User: What is the target, and where does the binder sit on it?

Target sequence: MAITDENIDVLLVDDSAIDAELTLHGLRSGDQARRVLWLQDGDVALDYLFRRGRYAGRSDAGPRMVLLDLKMPRVDGIDVLRAIKGDPATSMIPVVIMTSSQEEFDIAKSYDLGANSYIVKPVHLHELMGIAQKTGLYWLSTNRPRIG

Starting binder sequence: MEDFIEEIIDYVFYIAYQILYILDKLKKKKKITKEILKIIADIIEKIFDVLLKILKKIIKLSGISNSKEIQKRLKKRAKRFKKLLKELVKN

A model of the two together, with the target as the first chain:
């Protein structure tokens, strides 16, 4: 886990290791290197975003986007979303909700709280690129040669 | 050759995790008993071990200079997959 002084493109917040592994594979399947930080715990994600606890010394700009699973133990994804959108320091960070199906009631609540979009698991890069075009995250859709 | 080998490895793990995802959904919807899930997981592990042996042989036969590093990463990824498979059955 490379963390403190490196800019992160995507913060992935998902307690499910199986789901996260699929998402990480999907994000790596393009021609571009993307810096993805995976955190399994909502409290740890909040510590990262607000530079608290083990992340108090964090000096980087933070993530350009958050992929957030709503259904997590101990800290509800809705609470994480509320915290992100309720603070001026983080409210401008686009948040894309990850859901198990389009029929989940929490999708509507997420939009009320300021979520920028949603995506149905498993996450694929193509679908995320479509969201990026709609939300101004053009760096995800830019096709660039790999370094090296 | 190195890029091709890593693409094969990534695809194998992509399929493996898709299977875990399906099993996890079946378990959560209570469409599969713990006993049947354990049997399926044992079969998956055996098939996966055979695939790992094949991948290791391909990496060695490829003659690429970073063969040892690729095998080390493969072993680490395989250990993680097997851990998740066992946790799926346990929980």
């Amino acid at each position: 886990m490379a963390i403190t002084d490196e800019n992160i493109d995507v913060l992935l917040v998902d307690d499910s290791a199986i789901d996260a592994e699929l998402t990480l594979h999907g994000l790596r399947s393009g021609d571009q290197a993307r810096r993805v930080l995976w955190l399994q715990d909502g409290d740890v994600a909040l510590d990262y975003l607000f530079r608290r606890g083990r992340y108090a010394g964090r000096s980087d700009a933070g993530p350009r986007m958050v992929l957030l699973d709503l259904k997590m133990p101990r800290v509800d994804g809705i609470d994480v979303l509320r915290a992100i959108k309720g603070d001026p320091a983080t409210s401008m960070i686009p948040v894309v909700i990850m859901t198990s199906s389009q029929e989940e009631f929490d999708i509507a609540k997420s939009y009320d709280l300021g979520a920028n979009s949603y995506i149905v698991k498993p996450v694929h890069l193509h679908e995320l690129m479509g969201i990026a075009q709609k939300t101004g995250l053009y760096w995800l859709s830019t096709n660039r040669p790999r370094i090296g | 050759m190195e890029d091709f080998i890593e693409e094969i490895i990534d695809y194998v793990f992509y399929i493996a995790y898709q299977i875990l995802y399906i099993l996890d959904k079946l378990k959560k919807k209570k469409k599969i008993t713990k006993e049947i899930l354990k049997i399926i997981a044992d079969i998956i592990e055996k098939i996966f071990d055979v695939l790992l042996k094949i991948l290791k042989k391909i990496i060695k036969l490829s003659g690429i200079s970073n063969s040892k590093e690729i095998q080390k990463r493969l072993k680490k990824r395989a250990k993680r997959f097997k851990k998740l498979l066992k946790e799926l059955v346990k929980n």

Reply: The target is a response regulator from Gammaproteobacteria, or possibly one domain of it. The 91-residue minibinder starts with its first and third helices against a target helix bearing nonpolar A17, I18 and L22, acidic E21, and H25. All structures and binding outcomes here are computed predictions, and none has been measured. Each mutant is made from, and compared with, the best design so far, called the parent.

User: Binder F13, in helix 1, has no steady target contact. Is binding enhanced by F13->L?

Reply: No, predicted binding is essentially unaltered, so the parent stays. L13 rests against target H25 while binder Q18 loses contact with target L22, possibly an even trade.

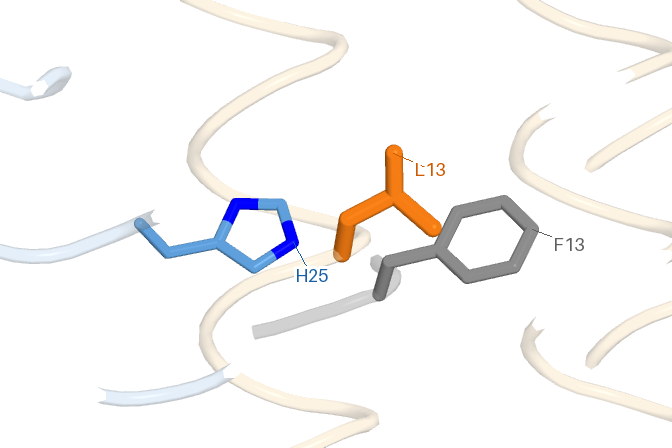
F13->L beside target H25, with the old side chain gray, the new one orange and target residues blue. Only one of the repeated predictions is pictured each time, with dashes for its possible hydrogen bonds; only those that persist from model to model count as bonds in the text.

User: Binder R80, in helix 3, touches target W38 and forms a salt bridge with E21. How does R80->N alter the interaction?

Reply: It leaves the modelled interaction about the same and is not kept. N80 hydrogen-bonds to target E21, and binder Y14 gains contact with target H124. The salt bridge appears dispensable.

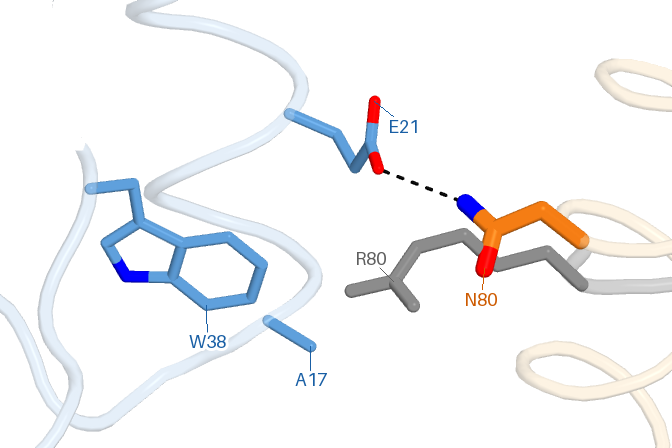
R80->N with target A17, E21 and W38.

User: Where does R80->W, replacing that same arginine, stand relative to the parent?

Reply: Ahead in predicted binding, so it becomes the parent. W80 hydrogen-bonds to target E21 and lies against W38, although binder Q18 eases away from target L22. The indole may suit this spot by combining a hydrogen-bond donor with a broad nonpolar face.

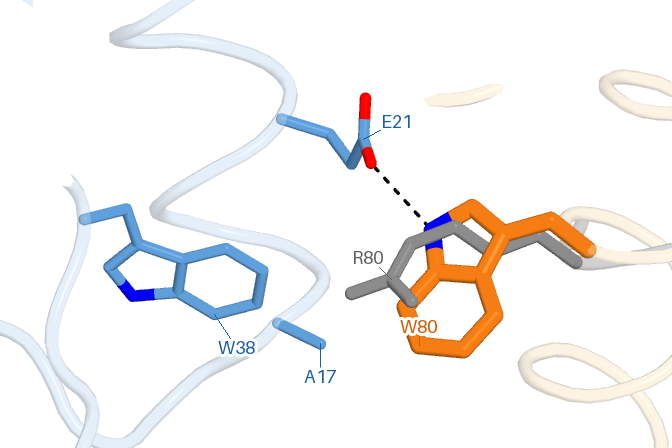
R80->W with target A17, E21 and W38.

User: Binder Y17, in helix 1, lies against target E21 and L22. Does Y17->R raise, lower or preserve binding?

Reply: It lowers predicted binding sharply and is dropped. No reliable bound arrangement emerges. Arginine could in principle pair with target E21, but the packing of the tyrosine ring probably matters more.

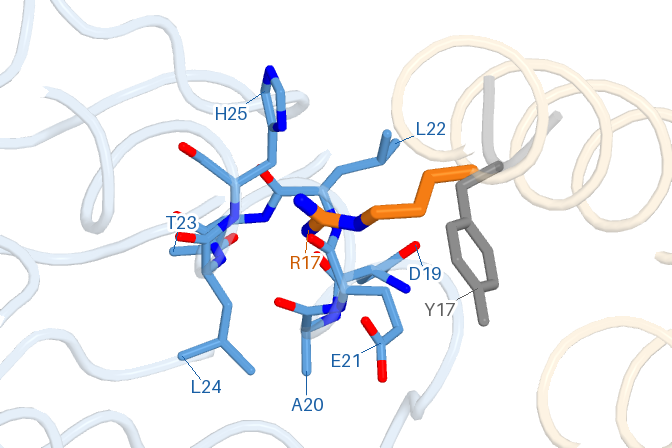
Y17->R laid onto the parent's pose, with target residues including E21, L22 and H25.

User: One helical turn along, binder Y21 contacts target D19, L22 and P122. Is binding lost with Y21->D?

Reply: Yes, computed binding declines steeply, and the parent stays. The mutant cannot be placed with confidence. Aspartate likely gives up the ring's packing while bringing a negative charge near target D19.

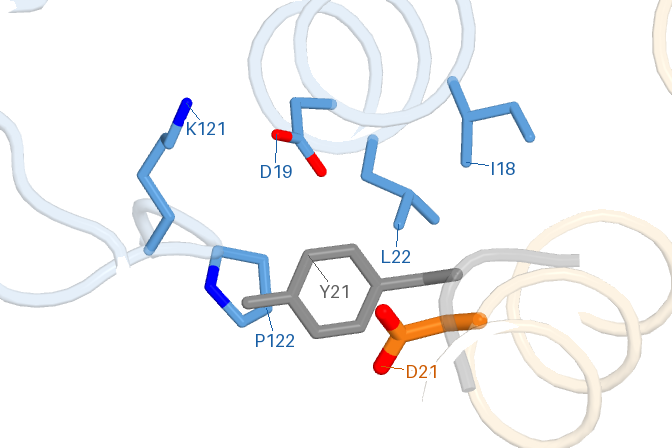
Y21->D with target I18, D19, L22, K121 and P122.

User: Binder Y14 touches target L22 and H25, binder L20 touches target I18, and Y21 sits as before. Is binding enhanced by Y14->Q, L20->I and Y21->I together?

Reply: No, it is predicted to be greatly diminished, and none is kept. There is no dependable model of the complex. Removing two aromatic rings from around target L22 is a plausible cause, though no single edit can be blamed.

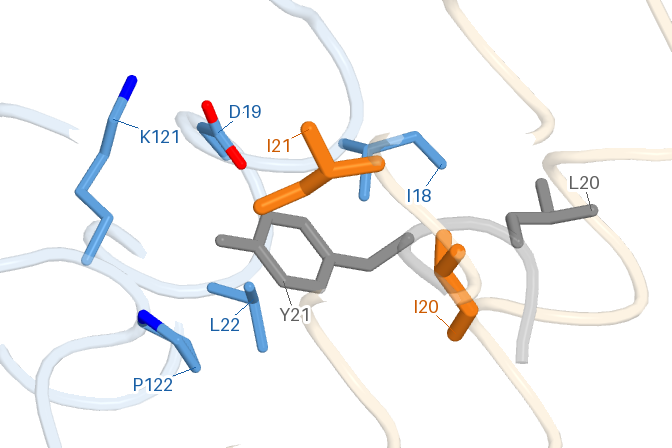
Y21->I and L20->I with target I18, D19, L22 and P122.

User: How does Y17->W, at the binder tyrosine against target E21 and L22, alter the interaction?

Reply: The modelled interaction is diminished, so Y17 stays. Tryptophan touches the same two residues, so the contacts do not explain the loss. The larger ring may simply fit less well.

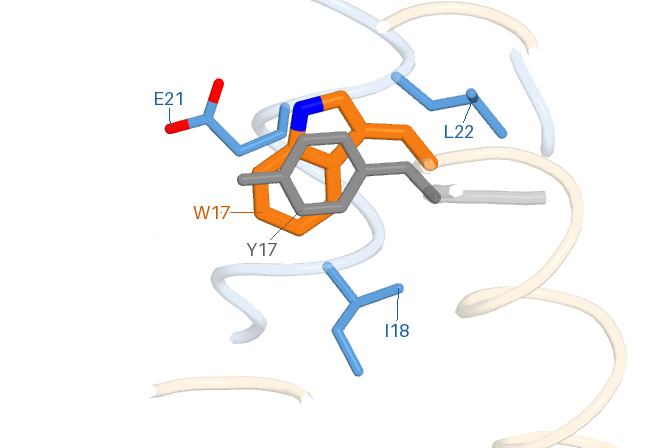
Y17->W with target I18, E21 and L22.

User: Binder D10 only grazes target H25, while binder Y14 and Y21 flank target L22. Where does a mutant with D10->K, Y14->W and Y21->F stand?

Reply: Behind the parent in predicted binding, and it is set aside. K10 meets target H25, W14 adds target L125 to the tyrosine's contacts, and F21 retains target D19, L22 and P122. These contacts offer no clear reason for the decline.

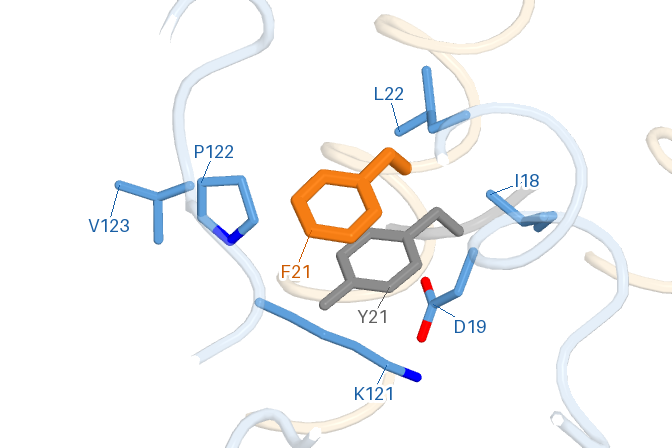
Y21->F with target residues including D19, L22 and P122.

User: Binder Y14, Y17 and Y21 all touch target L22. Do Y14->F, Y17->R and Y21->Q together raise, lower or preserve binding?

Reply: They lower computed binding greatly, so the parent stays. No trustworthy placement emerges. Y17->R does similar damage alone and could account for this, leaving the other two edits unresolved.

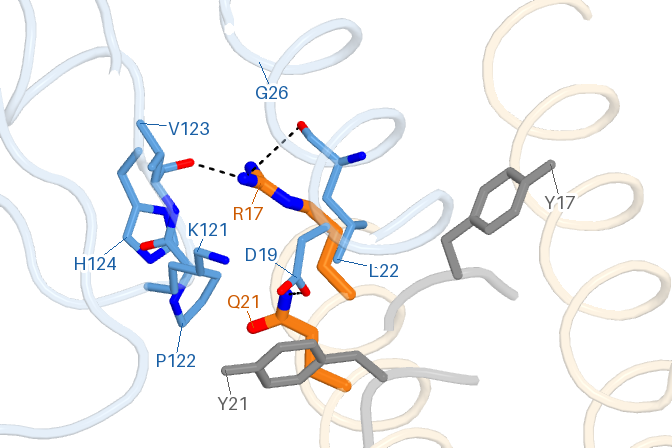
Y21->Q and Y17->R with target residues including D19, L22 and P122.

User: Binder L20 touches target I18, Y21 touches target D19, L22 and P122, and binder D24 sits near the like-charged D19. Is binding lost with L20->F, Y21->R and D24->Y?

Reply: Yes, predicted binding falls sharply, and the edits are dropped. How the mutant would dock is uncertain. Losing the ring at 21 may outweigh any relief of charge repulsion, but the effects cannot be separated.

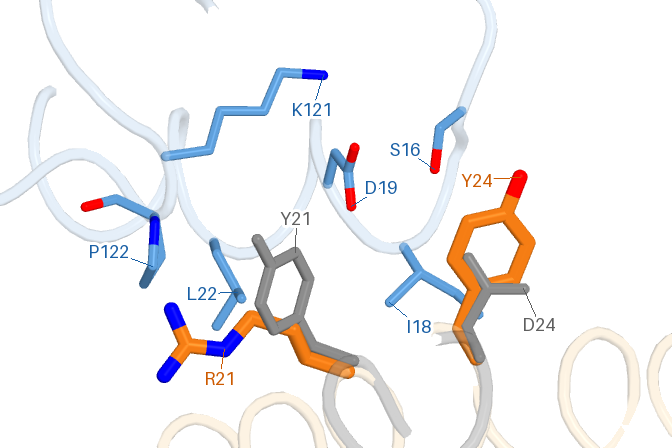
Y21->R and D24->Y laid onto the parent's pose, with target I18, D19, L22 and P122.

User: Binder Q18, in helix 1, only brushes target L22. Is binding enhanced by Q18->L?

Reply: Yes, a gain is predicted, and L18 joins W80 in the parent. Leucine settles against target L22, probably a better partner for that nonpolar side chain than glutamine's polar amide.

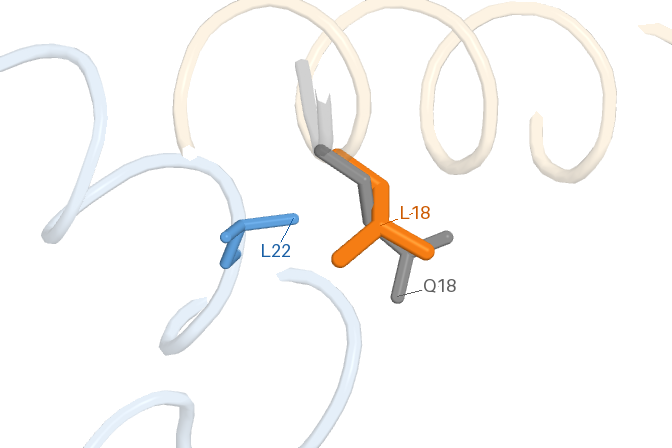
Q18->L with target L22.

User: Binder I9 has no lasting contact, D10 grazes target H25, and W80 meets target E21 and W38. How do I9->L, D10->Y and W80->Q alter the interaction?

Reply: The modelled interaction is enhanced, and all three carry forward. The binder shifts and engages the target's C-terminal loop. L9 touches target I147, while Y10 makes a backbone hydrogen bond with target H25 and nestles among H25, G26, S29, L125, P145 and R146. Q80 keeps the hydrogen bond to target E21. Binder D3 reaches target R144 and binder E6 forms a salt bridge with target R146, though binder L18 leaves target L22. The wider interface likely explains the gain, which belongs to the edits jointly.

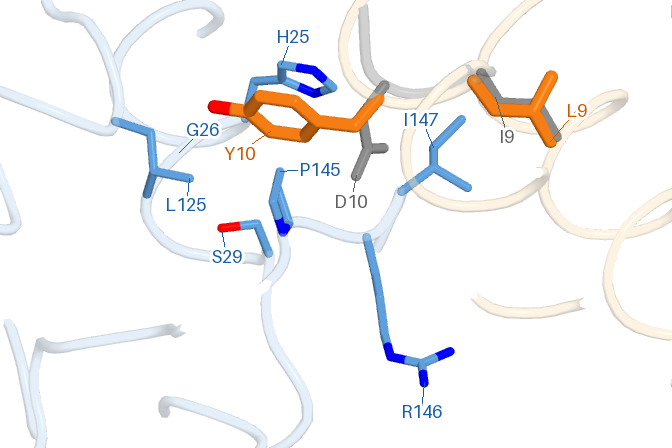
D10->Y and I9->L, with the old binder laid onto the new pose, beside target H25, L125, P145, R146 and I147.

User: Binder D3 touches target R144, and Q80 hydrogen-bonds to target E21. Binder R77, in helix 3, lies against target R28 and I147 and hydrogen-bonds to the G148 backbone. Where does a mutant with D3->E, R77->Q and Q80->K stand?

Reply: Behind the parent in computed binding, so it is discarded. K80 forms a salt bridge with target E21 and Q77 hydrogen-bonds to target H25, but E3 has no stable partner. Binder E6, E7 and L9 also lose interactions with the C-terminal loop. That looser hold probably outweighs new packing on the target helix.

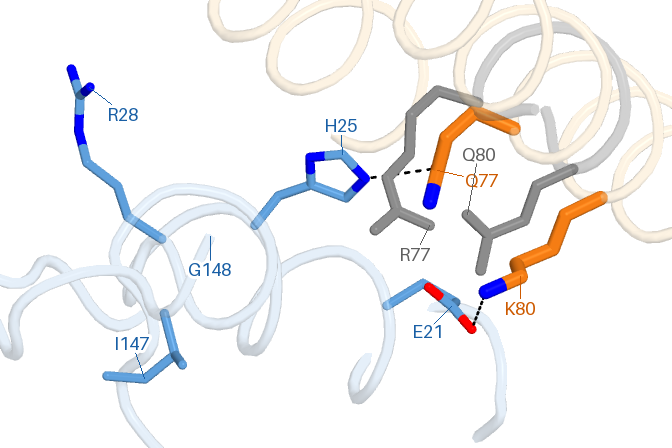
R77->Q and Q80->K with target E21, H25, R28, I147 and G148.

User: Binder E6 pairs with target R146, Y21 touches target D19, L22, K121 and P122, and R73, in helix 3, hydrogen-bonds to target I147's backbone. Do E6->P, Y21->W and R73->L raise, lower or preserve binding?

Reply: They raise predicted binding, giving a new parent. P6 rests on target R146 and makes a backbone-to-backbone hydrogen bond with I147. W21 keeps the tyrosine's contacts, adds target I18 and hydrogen-bonds to D19. L73 lies against target I147 and G148. Added packing at both ends of the site may be responsible, though no edit is isolated.

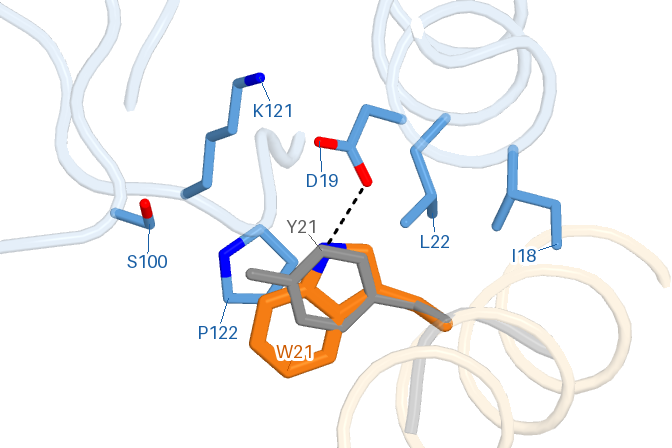
Y21->W with target I18, D19, L22, K121 and P122.

User: Binder R77 still holds target I147 and G148, close to the positive target R28. Is binding lost with R77->Y?

Reply: Yes, modelled binding declines greatly, so R77 stays. Y77 touches target H25 instead, and binder P6, L9 and Y10 lose interactions with the C-terminal loop, while binder Y14 and L18 gain contacts elsewhere. Despite the neighboring like charge, arginine seems to secure that loop.

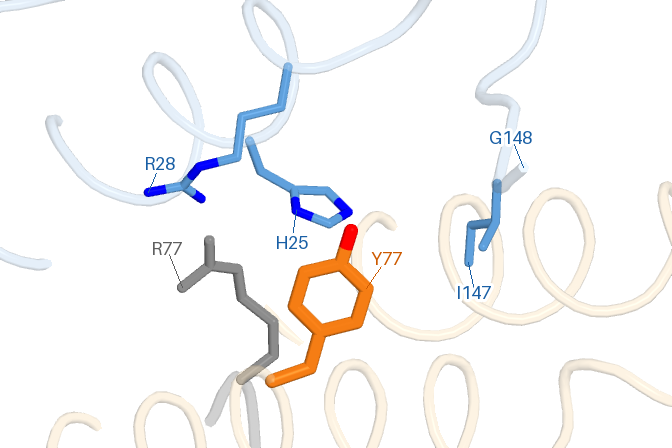
R77->Y with target H25, R28, I147 and G148.

User: Binder P6 meets target R146 and I147, Y10 spans target H25 and the C-terminal loop, and W21 covers the patch around target D19. Is binding enhanced by P6->K, Y10->N and W21->Y?

Reply: No, a large loss is predicted, and the parent stays. The binder shifts, K6 has no consistent contact, and N10 hydrogen-bonds to target R28's backbone. Y21 lacks the target I18 contact and D19 hydrogen bond, and binder L9, Y11 and F13 leave the loop. Smaller side chains at 10 and 21 may anchor the binder less well.

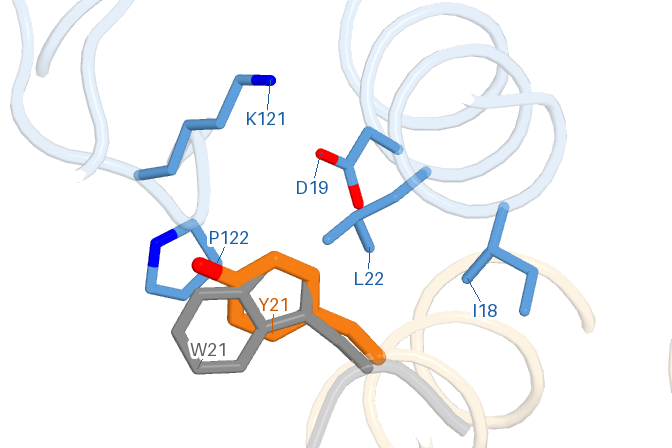
W21->Y with target I18, D19, L22, K121 and P122.

User: How does P6->K alone, at the binder proline beside target R146 and I147, alter the interaction?

Reply: It leaves the computed interaction essentially unaltered, and P6 stays. K6 touches both residues and keeps the backbone hydrogen bond, which may explain why its charge is tolerated near target R146. The previous loss therefore probably involves Y10->N, W21->Y or both.

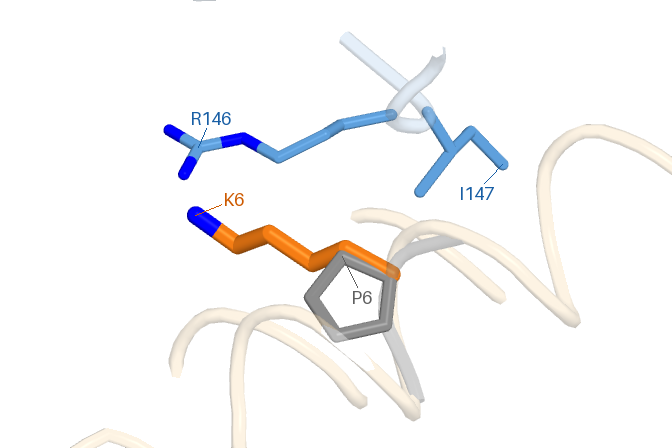
P6->K with target R146 and I147.

User: Which design is best overall?

Reply: The current parent, predicted to bind far better than the start. It carries E6->P, I9->L, D10->Y, Q18->L, Y21->W, R73->L and R80->Q.

Final binder sequence: MEDFIPEILYYVFYIAYLILWILDKLKKKKKITKEILKIIADIIEKIFDVLLKILKKIIKLSGISNSKEIQKLLKKRAKQFKKLLKELVKN

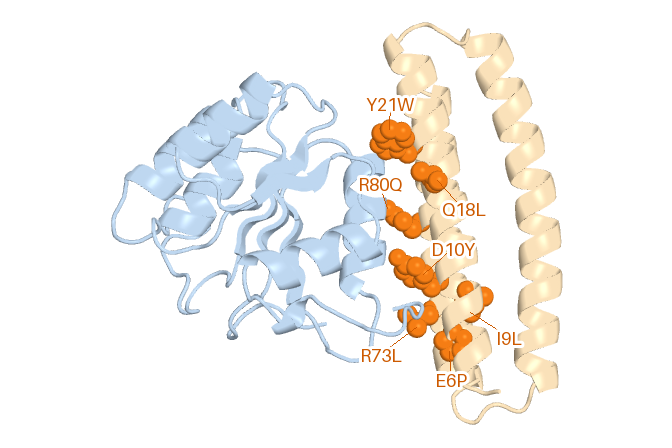
The final complex, with the target pale blue, the binder pale orange and side chains that differ from the start as orange spheres.

User: What does this target want from a binder?

Reply: The predictions favor an aromatic and nonpolar face on binder helix 1, with Y14, Y17, L18 and W21 covering the region around target I18, L22 and P122. Tyrosine beats tryptophan and arginine at 17, and every mutant without an aromatic ring at 21 fares far worse.

They also favor holding the target's C-terminal loop, with binder Y10 bridging it to target H25, leucines at 9 and 73 against target I147, and R77 bonding to target G148's backbone. Binder position 6 accepts proline or lysine, and 80 accepts several hydrogen-bond donors for target E21. The models argue against stripping rings from helix 1 or replacing R77 merely because a like charge lies nearby.